# Interface swaps in a nanobody against a bacterial nucleotidyl transferase domain protein

The starting design was a nanobody (VHH) modelled against a bacterial polymerase nucleotidyl transferase domain-containing protein, its CDR2 and CDR3 covering a hydrophobic patch edged with acidic residues.

Target: MKVNGTLAISDGALEAFCRKWKIQEFALFGSVLRDDFGPDSDVDVLVSFQPGAEWDLFDVVDMQNELATVFGRKVDLFDRGAVEQSRNPFRRRGILRNARVVYARG

Starting design: QVQLVESGGGLVQPGGSLRLSCAASRSIAGVNIVGWYRQAPGKERESVASHSPGRPPRYADSVKGRFTISRDNAKNTVYLQMNSLKPEDTAVYYCTTFAFGPFFDSWGQGTQVTVSS

A model of the two together, with the target as the first chain:
């Protein structure tokens, strides 16, 4: 799929990642959705997990490394549940309102 | 935001021990995942140890049996006890209270561990 004017990713690779890590919903936010996204910009990703997923620090690092291969650049992974529990309303609104869902399990 | 300050690194001989500390700026009692990772020059970051309440700690195979992660919620501190150190353990060590979320500023500055004769 075409993410923006300069970035495209494999739908198959994204789907395989989301199935492997029990992703319920995978969304993009931040500069990747704006015209100030540059060659050195990180990709900000917001995910929710299926019930019963139990991941640890090793898993989070593995997810980010695998996503770096899918996107061809560094990926910062964010948990939707943790963002929704944030006491910082500016950050919560800025992330959740501007996220674009690119994978959801039906 | 949570700020993390790592300390306790240094230069030690092979076979030596170090105890790393990670001071958090606010309570970690409710934080599910705490852990340590390291990065050596020219290598990717490697998860070293992870601790979650109610579950046994998890370690990288390369450090299992030699390293022990612990936390003291009363002191808002995470520890990594490193015994039987090897030159291959030389790296900058980072702690995190990562919980899949907005801890963008919670990544620590790191502490250098150098194991050399």
């Amino acid at each position: 799929m075409k993410v923006n004017g300069t970035l495209a990713i494999s739908d198959g690779a994204l789907e395989a990642f989301c199935r492997k890590w029990k992703i319920q919903e995978f969304a993009l936010f931040g500069s990747v959705l704006r015209d100030d996204f540059g060659p050195d910009s990180d990709v900000d990703v917001l995910v929710s997990f299926q019930p019963g997923a139990e991941w640890d620090l090793f898993d989070v690092v593995d997810m980010q490394n695998e996503l770096a291969t899918v996107f061809g650049r560094k990926v910062d992974l964010f948990d939707r549940g943790a963002v929704e529990q944030s006491r910082n309303p500016f950050r919560r609104r800025g992330i959740l309102r501007n996220a674009r869902v690119v994978y959801a399990r039906g | 935001q949570v700020q993390l300050v790592e300390s306790g690194g240094g230069l030690v001989q092979p076979g030596g021990s170090l105890r790393l500390s990670c001071a958090a700026s606010r309570s970690i009692a409710g934080v599910n995942i705490v852990g340590w990772y390291r990065q050596a020059p020219g290598k990717e970051r490697e998860s070293v140890a992870s601790h979650s309440p109610g579950r046994p700690p998890r370690y990288a195979d390369s450090v299992k049996g030699r390293f022990t992660i612990s936390r003291d919620n009363a002191k808002n501190t995470v520890y990594l006890q490193m015994n039987s150190l090897k030159p291959e353990d030389t790296a900058v060590y980072y702690c995190t209270t990562f919980a899949f979320g907005p801890f963008f500023d919670s990544w620590g500055q790191g502490t250098q561990v150098t194991v050399s004769s």

In CDR2, Arg58 formed salt bridges with target Asp56 and Asp59, while Ser50 hydrogen-bonded to the backbone of target Leu57. Both lay against target Phe58. In CDR3, Phe100 met target Phe49, Trp55, Val60 and Asp79, Pro102 met target Ala82 and Val83, and Phe104 met target Phe78 and Arg91.

All structures were models, and every binding outcome was predicted from them rather than measured. Numbering is sequential along each chain, and residues are the binder's unless marked as the target's.

## 1. I33V/S50R/Y59L/F98W

Predicted affinity fell with I33V/S50R/Y59L/F98W. The mutant could not be placed reliably, leaving its contacts unknown. Arginine may have been too large for the spot where Ser50 had bonded to the backbone of target Leu57.

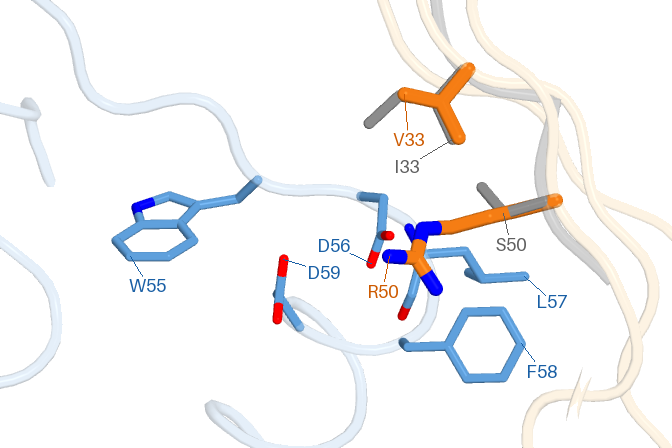
S50R and I33V overlaid on the earlier pose, with old side chains gray, new ones orange and target Trp55 through Asp59 blue. These views use one predicted model apiece and draw its polar contacts as dashes; the text goes by what most predictions agree on, which may be fewer bonds.

## 2. S50V/T96N/F100Y/G101Y

S50V/T96N/F100Y/G101Y was predicted to be deleterious, and no dependable pose emerged. Valine lacks the hydroxyl of Ser50, and a tyrosine replacing Gly101 might have crowded target Phe78, Asp79 and Ala82.

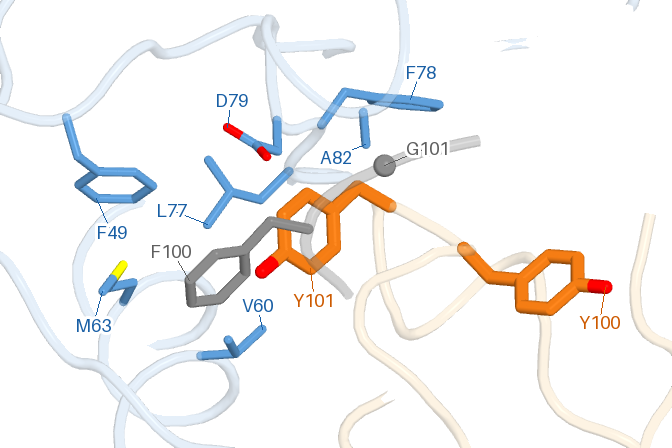
F100Y and G101Y on the earlier pose, near target Phe49, Val60, Phe78 and Asp79.

## 3. S50V/R58Y/P102F

S50V/R58Y/P102F lowered predicted affinity. Its placement was uncertain, but neutral tyrosine could not reproduce the salt bridges from Arg58 to target Asp56 and Asp59, a plausible cost alongside losing Ser50.

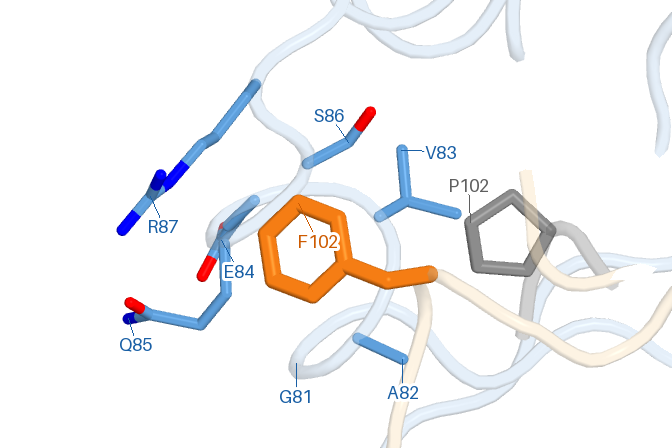
P102F on the earlier pose, beside target Gly81 through Arg87.

## 4. S50Y/A99V/G101I

Predicted affinity dropped for S50Y/A99V/G101I, which had no trustworthy pose. All three swaps enlarged small residues, so crowding was possible, especially where Ser50 had sat against target Leu57 and Phe58.

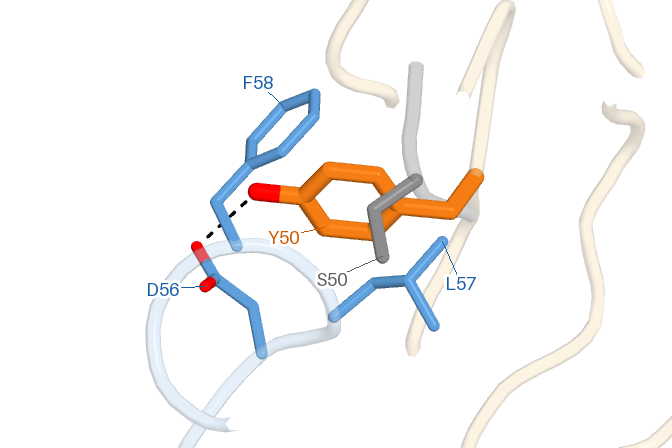
S50Y beside target Asp56, Leu57 and Phe58.

## 5. I33M/Y59D/F100H/G101R

The prediction for I33M/Y59D/F100H/G101R was deleterious, with the binding geometry unresolved. Histidine may have suited target Phe49, Trp55 and Val60 less well than Phe100, though the two added charges could equally have mattered.

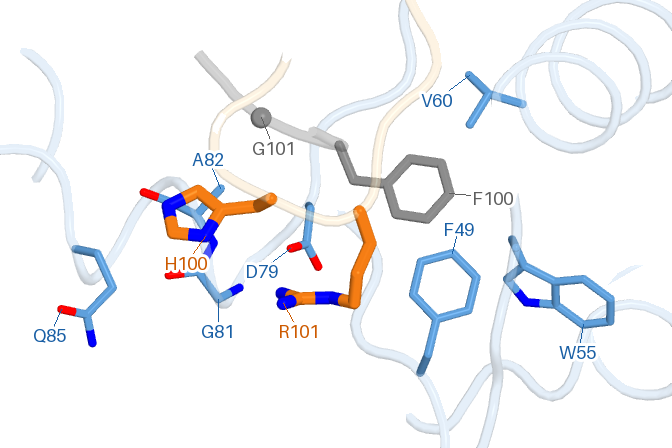
F100H and G101R on the earlier pose, near target Phe49, Trp55, Asp79 and Ala82.

## 6. F100M/P102S/F104L

F100M/P102S/F104L was predicted to be neutral and was not kept. Met100 lost the packing of Phe100, Ser102 only grazed target Leu77 and Phe78, and Leu104 only brushed the latter. The contacts did not explain this tolerance; perhaps the original CDR3 packing contributed little.

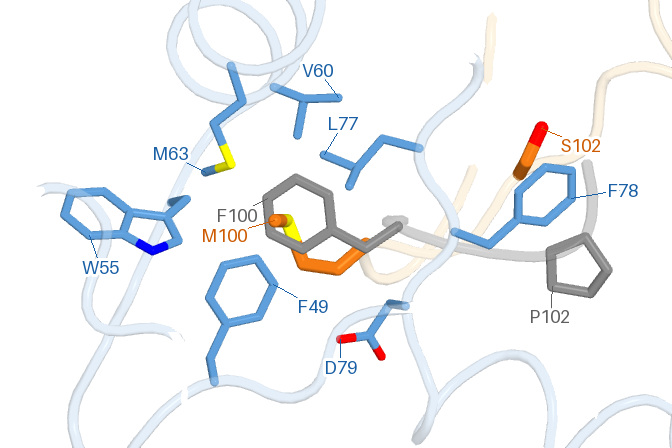
F100M and P102S with target Phe49, Trp55, Leu77 and Phe78.

## 7. G35A/R55G/R58Y/T96S

With G35A/R55G/R58Y/T96S, predicted affinity fell and no convincing complex was modelled. Removing both arginines stripped positive charge from beside target Glu54, Asp56 and Asp59, probably weakening the match to this acidic edge.

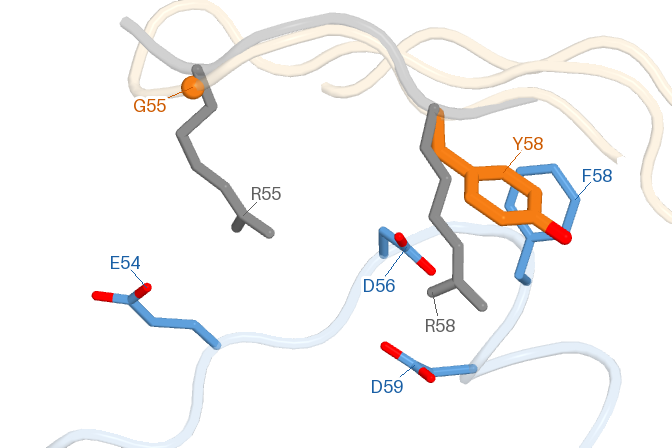
R58Y and R55G on the earlier pose, facing target Glu54, Asp56, Phe58 and Asp59.

## 8. Y59I/T96V/F98D

Y59I/T96V/F98D left predicted affinity about level and was set aside. Val96, shaped like threonine, still rested on target Leu57, and Phe104 gained target Gln64. Position 98 made no stable contact before or after, which may explain why it tolerated a charge.

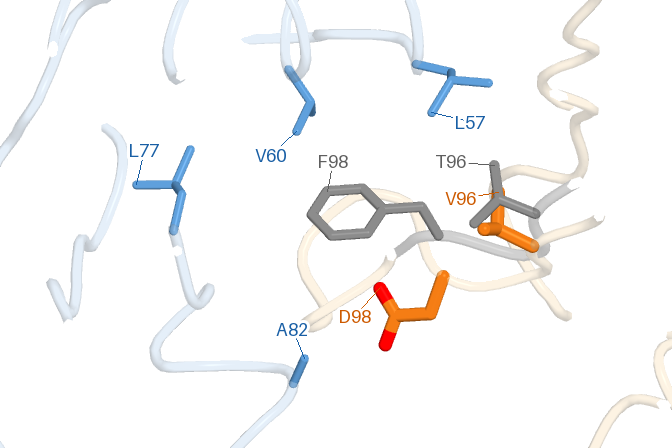
T96V and F98D with target Leu57, Val60, Leu77 and Ala82.

## 9. I28L/F98L/A99I/F104E

I28L/F98L/A99I/F104E was predicted to be neutral, so the start remained the working design. Leu98 newly reached target Leu57 and Val60. Glu104 let go of target Phe78 and Arg91, but Phe103 took over both, possibly compensating.

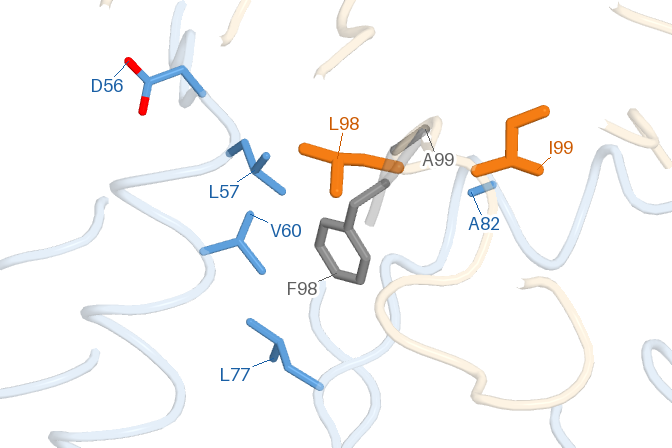
A99I and F98L with target Leu57, Val60 and Ala82.

## 10. I33V/P53I/P102S/F104G

Predicted affinity hardly moved with I33V/P53I/P102S/F104G, and the swaps were dropped. Val33 gave up packing against target Asp56, while Ser102 and Gly104 made no lasting contact. This again suggested that Pro102 and Phe104 were dispensable in the starting pose.

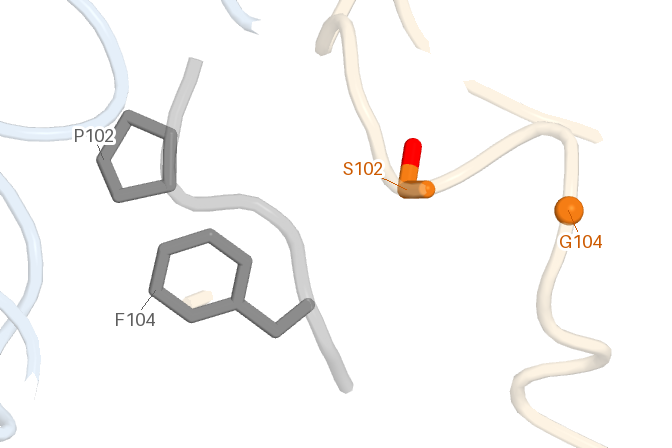
P102S and F104G, with the old binder overlaid on the new pose and no target residue near enough to draw.

## 11. S52T/F98L/F103L

Predicted affinity rose sharply with S52T/F98L/F103L, which became the working design. Neither phenylalanine had engaged the target steadily. In a shifted pose, Leu98 met target Val60, Leu77 and Asp79, and Leu103 met target Leu57 and Val60, while Thr52 only skimmed target Asp56. Phe100 left target Phe49 and Asp79, and Phe104 gained target Val61.

The branched leucines may have fitted this largely aliphatic surface better than flat rings. F98L had also appeared in neutral mutant 9, however, and no single swap could be credited.

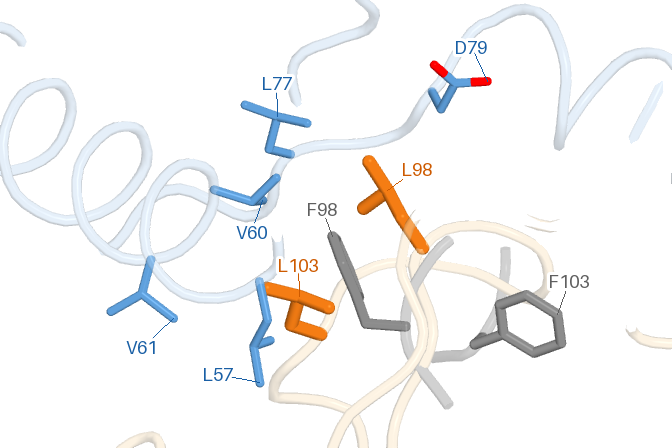
F98L and F103L among target Leu57, Val60, Val61, Leu77 and Asp79.

## 12. I33S/F100L/P102T/D105V

I33S/F100L/P102T/D105V was predicted to be beneficial and was added to the working design. Asp105 had sat near the like-charged target Asp76, whereas Val105 nestled against target Leu57, Val60 and Val61. Ser33 traded some of isoleucine's packing for a hydrogen bond to the backbone of target Leu57, which Ser50 lost. Thr102 touched target Ala82, and Leu100 had no regular partner.

The pose shifted again, bringing framework Tyr37 onto target Leu57, Phe58 and Val61. Relieved repulsion and added hydrophobic burial plausibly both helped.

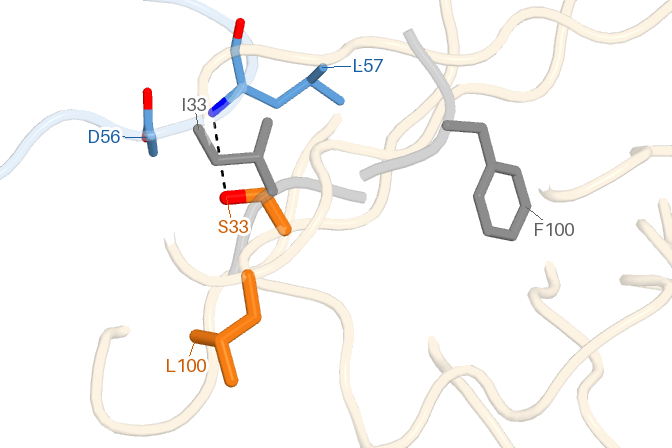
I33S and F100L with target Asp56 and Leu57, the old binder overlaid on the new pose.

## 13. R55K/R58M/L103N

Against the updated working design, R55K/R58M/L103N cut predicted affinity steeply. Lys55, although positive, did not keep the salt bridge to target Glu54, and Met58 lost those to target Asp56 and Asp59. Leu103 had lain among target Phe49, Val60, Leu77 and Asp79. Asn103 hydrogen-bonded to that aspartate but lost target Phe49 and Leu77, apparently a poor exchange.

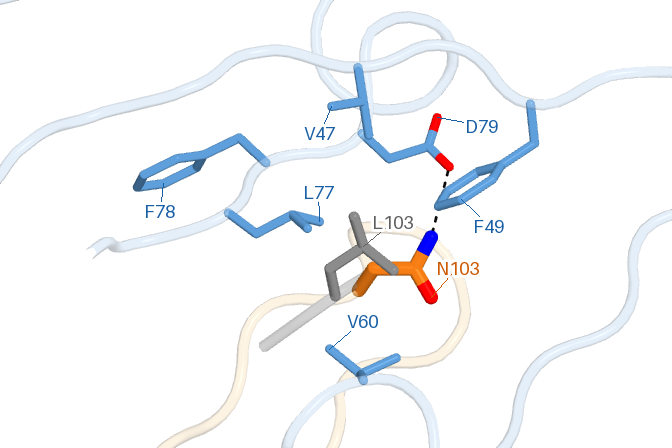
L103N among target Phe49, Val60, Leu77 and Asp79.

## 14. S33T/R55F/T97R/L103F

S33T/R55F/T97R/L103F was predicted to be strongly deleterious. In an altered pose, Thr33 lacked the backbone bond to target Leu57, and Phe55 no longer engaged target Glu54. Phe103 lost target Phe49 and Leu77 despite its size, hinting that shape mattered there as well as hydrophobicity.

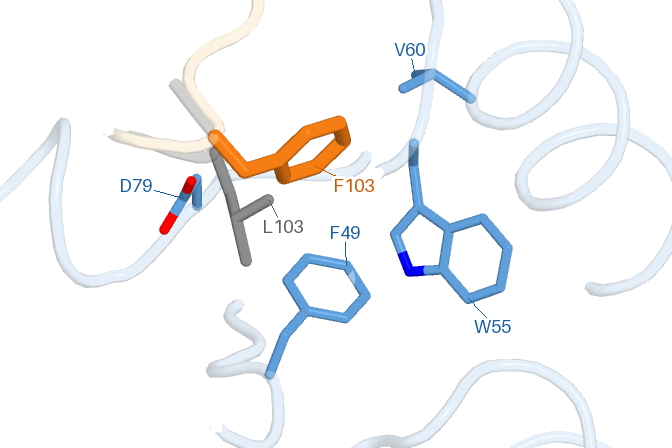
L103F near target Phe49, Trp55, Val60 and Asp79, the old binder overlaid on the new pose.

## 15. S33P/R58Y/L98M

A large fall in predicted affinity followed S33P/R58Y/L98M. Pro33, which cannot donate a hydrogen bond, scarcely reached target Leu57. Tyr58 stayed on target Phe58 without the salt bridges, and Met98 kept target Val60 but lost target Asp56 and Leu57. Any of these losses could have contributed.

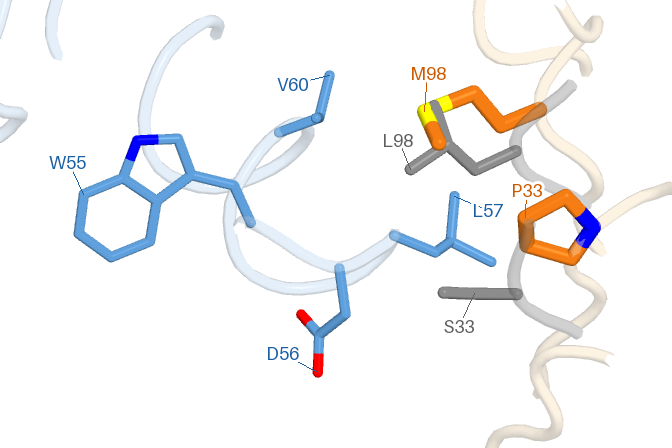
L98M and S33P with target Trp55, Asp56, Leu57 and Val60.

## 16. G35Y/R55Y/T102S

G35Y/R55Y/T102S greatly reduced predicted affinity and gave no reliable pose. Tyr55 could not form a salt bridge with target Glu54, and a ring replacing Gly35 may have collided with target Leu57.

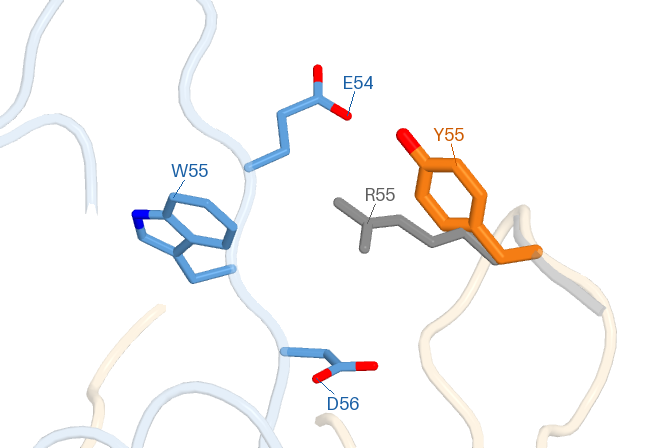
R55Y on the earlier pose, beside target Glu54, Trp55 and Asp56.

## 17. S50L/R58F/L103P/V105I

S50L/R58F/L103P/V105I was predicted to be highly deleterious. Leu50 packed more broadly than serine, but the salt bridges from positions 55 and 58 and the Ser33 hydrogen bond disappeared. Pro103 exchanged leucine's partners for target Phe78, and Ile105 traded target Leu57 and Val61 for target Gln64. The new packing seemingly could not offset these losses.

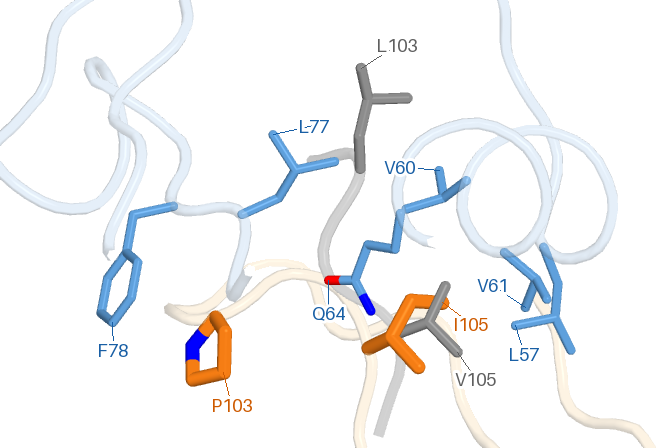
L103P and V105I near target Val60, Val61, Gln64 and Phe78, the old binder overlaid on the new pose.

## What this target wants from a binder

The best design was mutant 12, carrying S52T/F98L/F103L and I33S/F100L/P102T/D105V. Its predicted affinity was far above the start's, with moderate confidence in the modelled interface.

Final design: QVQLVESGGGLVQPGGSLRLSCAASRSIAGVNSVGWYRQAPGKERESVASHTPGRPPRYADSVKGRFTISRDNAKNTVYLQMNSLKPEDTAVYYCTTLALGTLFVSWGQGTQVTVSS

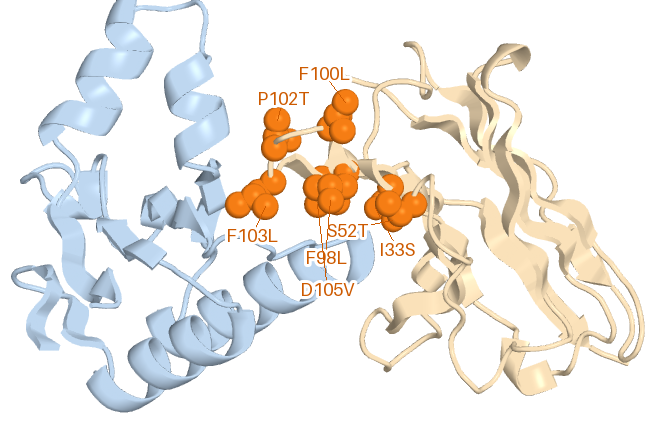
The final complex, with the target pale blue, the binder pale orange and side chains differing from the start as orange spheres.

The predictions favored branched aliphatic side chains at positions 98, 103 and 105, converging on target Val60, with Leu103 also reaching target Phe49 and Leu77. Tyr37, Thr96 and Trp107 completed the cover over target Leu57, Phe58 and Val61. For polar contacts, they favored Ser33 at the backbone of target Leu57, Arg55 facing target Glu54, and Arg58 facing target Asp56 and Asp59.

The predictions disfavored every mutant that replaced either arginine, enlarged Ser50, Gly35 or Gly101, or replaced Leu103 or Ser33 once installed. An acidic residue at position 105 also looked worth avoiding. Because swaps always came in groups, each of these preferences remained an inference.